The target was a polymerase beta nucleotidyltransferase domain-containing protein from the Parcubacteria group.

Target sequence: MKRQGAKKIIVTDTLKQDVKQALEPYQVQFAYVFGSAITGRMHDESDIDIAVFFSAYTLPRQRFKEHLSLHGALATAFKVPEESLDITILNNANILLKFVAISEGVVLYEKDHAKRVDFEMAVIRQRDDEQSYRLLSRQVFLQRLAKQSS

Starting minibinder: MSEEMRELVKEFYEGFAEYLAANGYEVKELELAEIKDAVIAFYNEVRREIPKGDEKYRSMVRLLKEIRDELWKVLKEAKLNGLDPLEVINR

Predicted complex (target, then binder):
Amino acid sequence: MKRQGAKKIIVTDTLKQDVKQALEPYQVQFAYVFGSAITGRMHDESDIDIAVFFSAYTLPRQRFKEHLSLHGALATAFKVPEESLDITILNNANILLKFVAISEGVVLYEKDHAKRVDFEMAVIRQRDDEQSYRLLSRQVFLQRLAKQSS
Amino acid sequence: MSEEMRELVKEFYEGFAEYLAANGYEVKELELAEIKDAVIAFYNEVRREIPKGDEKYRSMVRLLKEIRDELWKVLKEAKLNGLDPLEVINR
């Protein structure tokens, strides 16, 4: 029970420095923290929402493996269990999630300010044009989950 | 594990395997720590699909966390013993 419900994450210079050290070995270009961790409405079931953007040089298989390793690295920087982190790869996220991250998020890390601004401009432009897709099997699973939850 | 939980864990595992395959991996290619992180990552993908305005949101997430933890136990045992995860689930 001790690490549940971090009430609010304050993005201090110390946290940014710890995140910079944690992210330096990886191909991450910038990152945001967003969601309930920023609004201060965290509960026992709340996660710390982190969005990361990888360099275009990163091959898909490498990006996936780095995404896995980031759980440990960022858990150390935030001083939380890995299970408390929800780490999204912005490179292939749906447009709604990208927009929430840029509009409501706080910048944790950036290697190049201009690249982050270019991403934000592209997200705003893209939001006007796109829809998301989901797998049918996933929808069936969620329906069963809802039926069996009490 | 109850039969109800077993069916949920089995379905979750099947989605997890598809998630790995979509990223170019099979479970057996991953080290134990990577499997744990992959289960966490997949759990978060599925959780994000549950509408936060749903009145059952909290109970669904709580159950999904139980399923996540049970799948991790299954995958750990399977990896350590060289077993097929489905064999471990069906015990």

All complexes described here were modeled, so the structures and binding outcomes are predictions rather than measurements.

The first candidate, Y19L, underperformed the starting design in silico. Tyr19, in the binder's first helix, had rested against the target's Phe64, and with leucine the complex could not be modeled reliably. Leucine is hydrophobic too, but it probably made a poor substitute for the broad face of an aromatic ring.

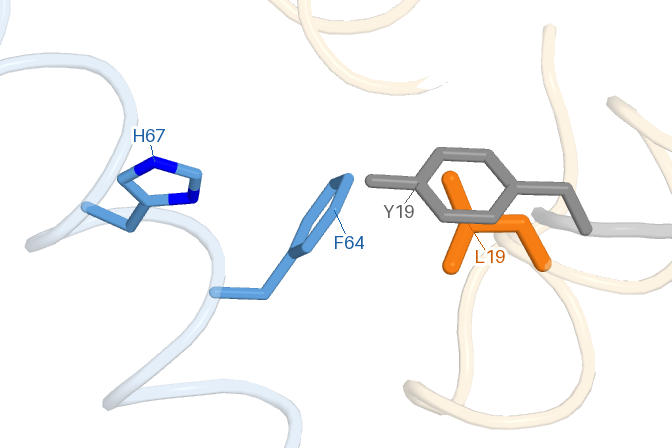
Y19L beside the target's Phe64 and His67, with the old side chain in gray, the new one in orange and target residues in blue. In every panel, a dashed line is a polar contact in that particular model; some don't hold up in repeat predictions, and the text doesn't count them.

R58I also underperformed. From the binder's third helix, Arg58 had lain against the target's His43 and hydrogen bonded to it. Isoleucine is shorter and has no side-chain donor, which may be why the binder's placement became uncertain.

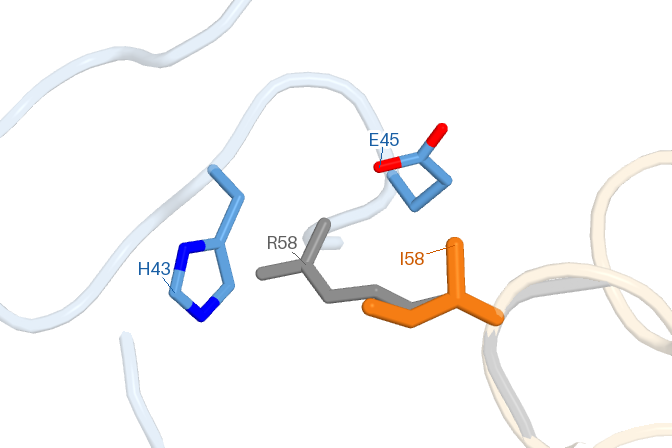
R58I laid onto the earlier design's pose, with the target's His43 and Glu45.

The pair R47Q + E49D fell short of the parent sequence. In the binder's second helix, Arg47 had formed salt bridges with the target's Asp47 and Asp86, and Glu49 had touched the target's Arg134 and paired with Arg138. One edit removed a charge and the other shortened a side chain. No dependable pose emerged, and this candidate alone could not show which edit mattered.

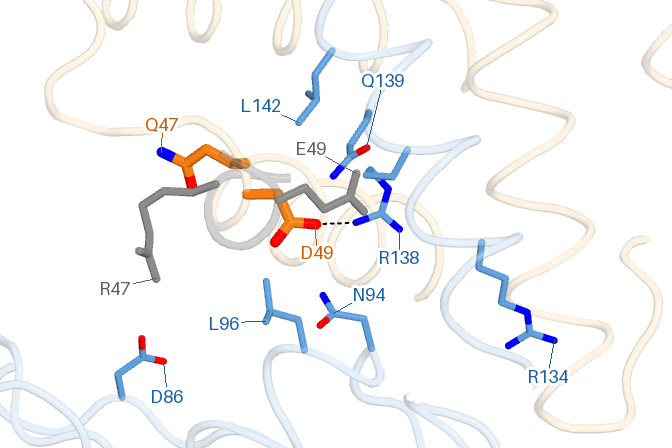
R47Q + E49D, with target residues including Asp86, Arg134 and Arg138.

With R48D, the design underperformed in silico. The binder's Arg48 had made a salt bridge to Asp86 and a hydrogen bond to Thr88, both on a target strand. Reversing the charge presumably turned attraction to Asp86 into repulsion, though the model was too uncertain to show this.

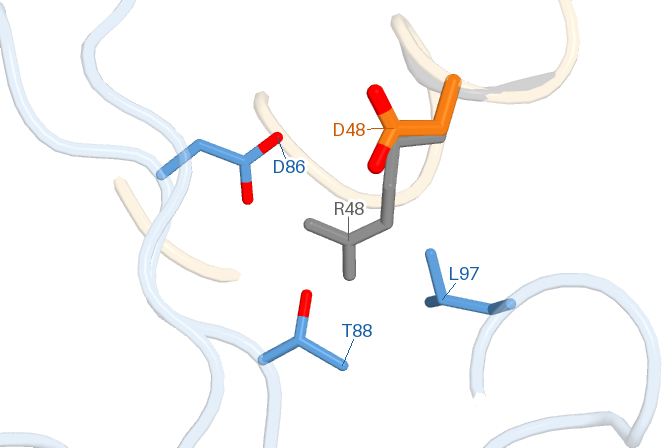
R48D laid onto the earlier design's pose, with the target's Asp86, Thr88 and Leu97.

E49D on its own performed about level with the parent sequence. The shorter acid kept the salt bridge to the target's Arg138 and added one to Arg134, while the binder's Ile40 lost touch with the target's His71. Since aspartate was tolerated, the earlier pair probably suffered from R47Q, alone or in combination. The parent sequence stayed unchanged.

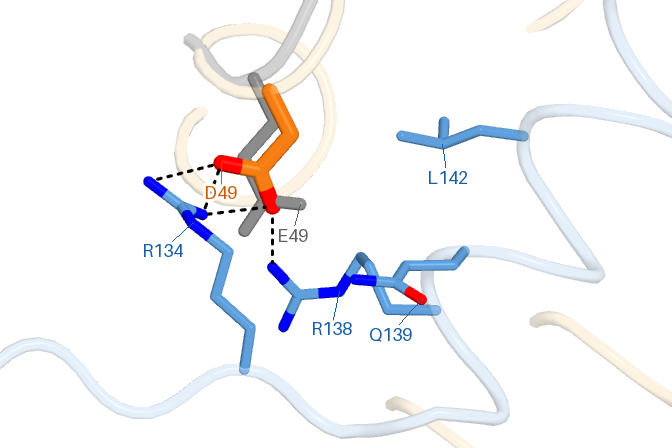
E49D near the target's Arg134, Arg138, Gln139 and Leu142.

Y25F outperformed in silico and became the parent sequence. Tyr25, in the loop after the binder's first helix, had nestled among the target's Arg61, Phe64 and Lys65 and hydrogen bonded to the Arg61 backbone. Phenylalanine gave up that bond but kept the packing. The site apparently valued the ring, which suits an aromatic neighbor and the aliphatic stems of basic residues, and the hydroxyl may not have repaid the cost of shedding its water.

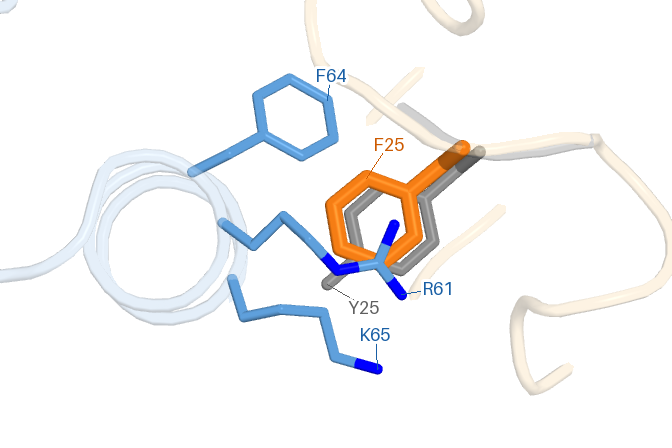
Y25F among the target's Arg61, Phe64 and Lys65.

F42V underperformed by a wide margin. Phe42, in the binder's second helix, had lain against the target's Arg138, and the valine version had no trustworthy pose. Valine offers less surface, cannot make a cation–π interaction and is less favorable in a helix, so either the interface or the binder's own fold could have suffered.

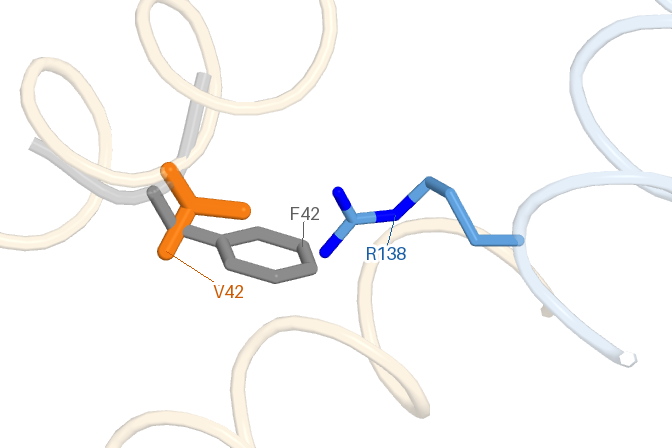
F42V beside the target's Arg138.

D37R far outperformed the parent sequence in silico and replaced it. Asp37, in the binder's second helix, had touched the target's Leu68 and His71 but held its negative charge close to Glu82. Arginine kept those contacts, formed a salt bridge with Glu82 and hydrogen bonded to the Leu68 backbone. Exchanging a likely repulsion for an attraction was the natural explanation for so large a gain.

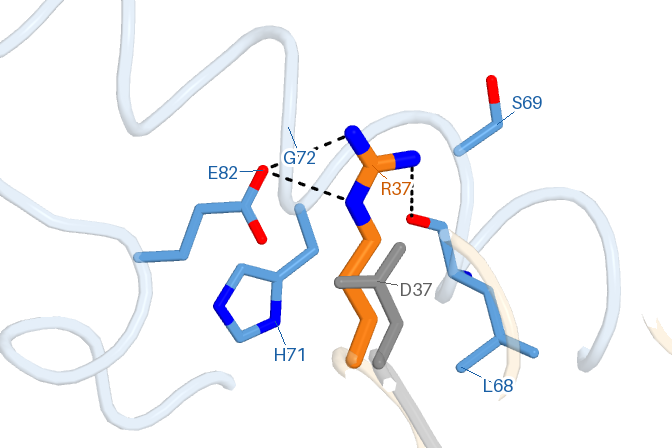
D37R with target residues including Leu68, His71 and Glu82.

N44Y outperformed as well and was carried forward. Further along the same binder helix, Asn44 had touched the target's Asp86 and hydrogen bonded to the Leu85 backbone. Tyrosine spread across the target's Asp47, Leu85 and Asp86 and bonded to the Glu83 backbone instead. The binder's Arg47 lost its salt bridge to Asp86, and its Glu49 no longer lay snugly against the target's Arg134 and Arg138, but the ring's wider coverage seemed to outweigh those losses.

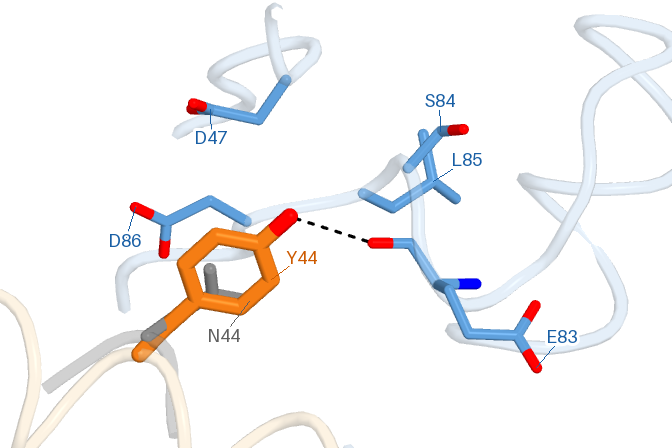
N44Y against the target's Asp47 and the stretch from Glu83 to Asp86.

Next came Y44W + K65R, which underperformed. Tryptophan covered the same target residues as tyrosine, with its hydrogen bond moving from the Glu83 backbone to that of Leu85. In the binder's third helix, Lys65 had only grazed the target's Glu45, whereas arginine made a salt bridge with it. These contacts did not explain the decline, and neither edit was tested alone.

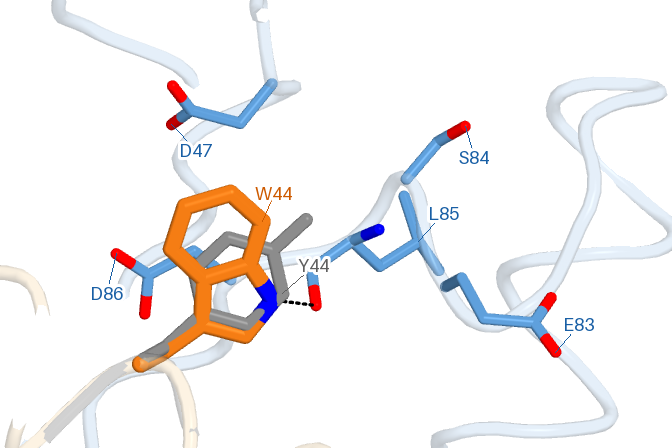
Y44W, with the old binder laid onto the new pose, near the target's Asp47 and Glu83 to Asp86.

L64H + V74A outperformed in silico, and both edits entered the parent sequence. The binder's Leu64 had touched the target's Phe141 and Leu145 in the starting design, but by this stage neither of these third-helix positions contacted the target consistently, before or after editing. An indirect effect on the binder's fold was possible, but the contacts offered no explanation and neither edit could be credited separately.

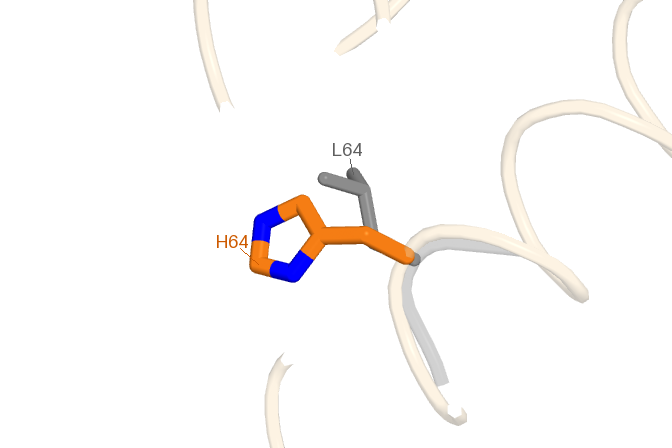
L64H, with no target residue close enough to be drawn.

R68A made no appreciable difference and was not kept. Arg68, in the binder's third helix, had leaned on the target's Glu83, and alanine made no lasting contact. That interaction appeared dispensable, perhaps because the binder's Lys36 already supplied Glu83 with a countercharge.

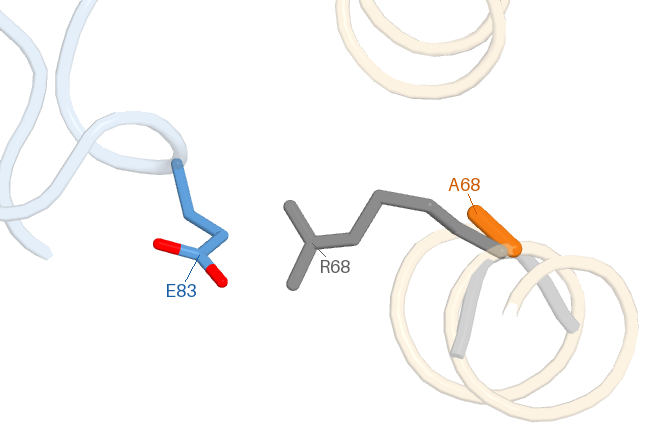
R68A near the target's Glu83.

The candidate carrying E29L + R47E underperformed badly in silico. Glu29, in a binder loop, had paired with the target's Arg61, whereas leucine merely brushed the target's Lys65. At binder position 47, a salt bridge to the target's Asp47 gave way to an acid close to both Asp47 and Asp86. The binder's Arg37 also lost its hydrogen bond to the target's Leu68, and new contacts from the binder's Arg48, Arg58 and Lys65 did not compensate. Both edits spoiled charge pairing, so either could have contributed.

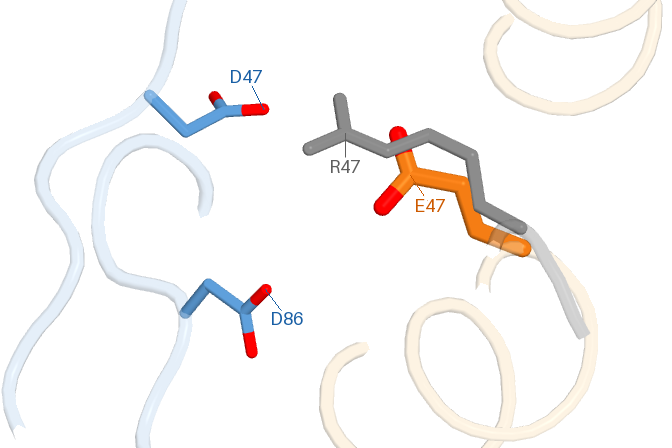
R47E beside the target's Asp47 and Asp86.

A38D fell far below the parent sequence. Ala38, in the binder's second helix, had sat against the target's Leu68, and with aspartate the binding mode became unclear. Pressing a larger, charged group against a hydrophobic side chain would be expected to cost both fit and solvation.

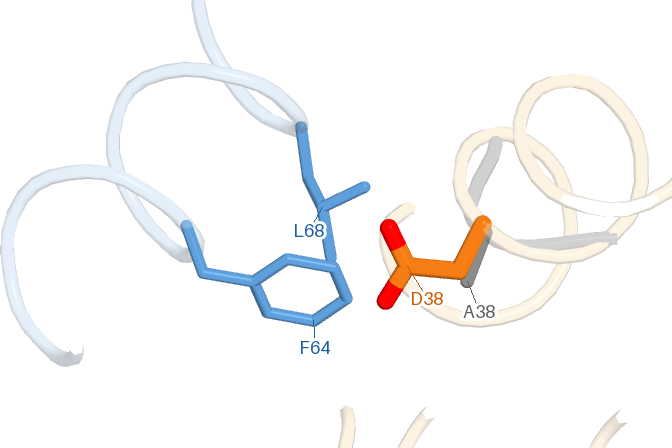
A38D laid onto the earlier design's pose, with the target's Phe64 and Leu68.

R68K left performance essentially where it was and was not adopted. Lysine preserved the charge but only skimmed the target's Glu83, which the binder's Arg68 had contacted more fully. Together with the alanine result, this suggested that the position contributed little.

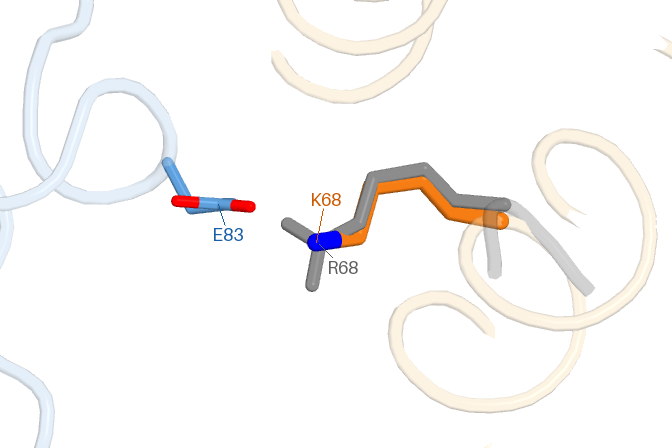
R68K near the target's Glu83.

The best design combined Y25F + D37R + N44Y + L64H + V74A. It far outperformed the starting design in silico, and its interface was modeled with confidence.

Final minibinder: MSEEMRELVKEFYEGFAEYLAANGFEVKELELAEIKRAVIAFYYEVRREIPKGDEKYRSMVRLHKEIRDELWKALKEAKLNGLDPLEVINR

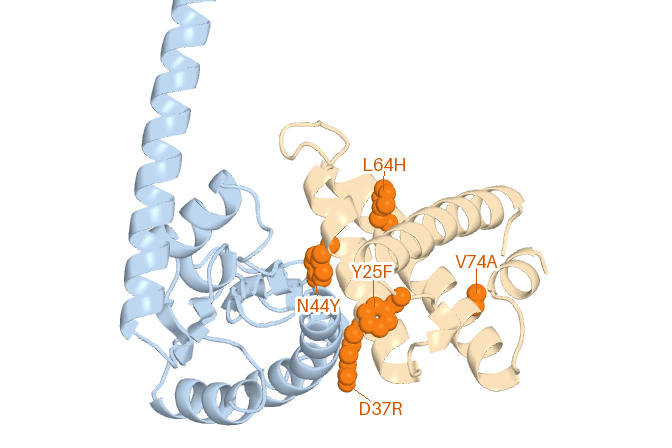
The final complex, with the target in pale blue, the binder in pale orange and the side chains that differ from the start as orange spheres.

Overall, the predictions favored a binder that covered a hydrophobic patch and matched the charges around it. The target's Phe64 was met by the binder's Tyr19, Leu20, Asn23 and Phe25, with aromatic rings preferred at 19 and 25 and no hydroxyl needed at 25. The target's Leu68 suited a small nonpolar residue at binder position 38. The binder's Glu29 and Glu34 paired with the target's Arg61 and Lys65, while its Lys36, Arg37, Arg47 and Arg48 paired with the target's Glu83, Glu82, Asp47 and Asp86, respectively. Ile40 and Tyr44 of the binder added packing across that acidic region, and the arginine at 37 gave the largest predicted gain.

The predictions disfavored acids at binder positions 37, 38 and 48, and probably at 47, although that edit was never isolated. They also argued against trading the binder's Phe42 or Arg58 for smaller aliphatic residues, even though neither featured in the final interface. Binder position 49 tolerated a shorter acid, and position 68 accepted either lysine or alanine.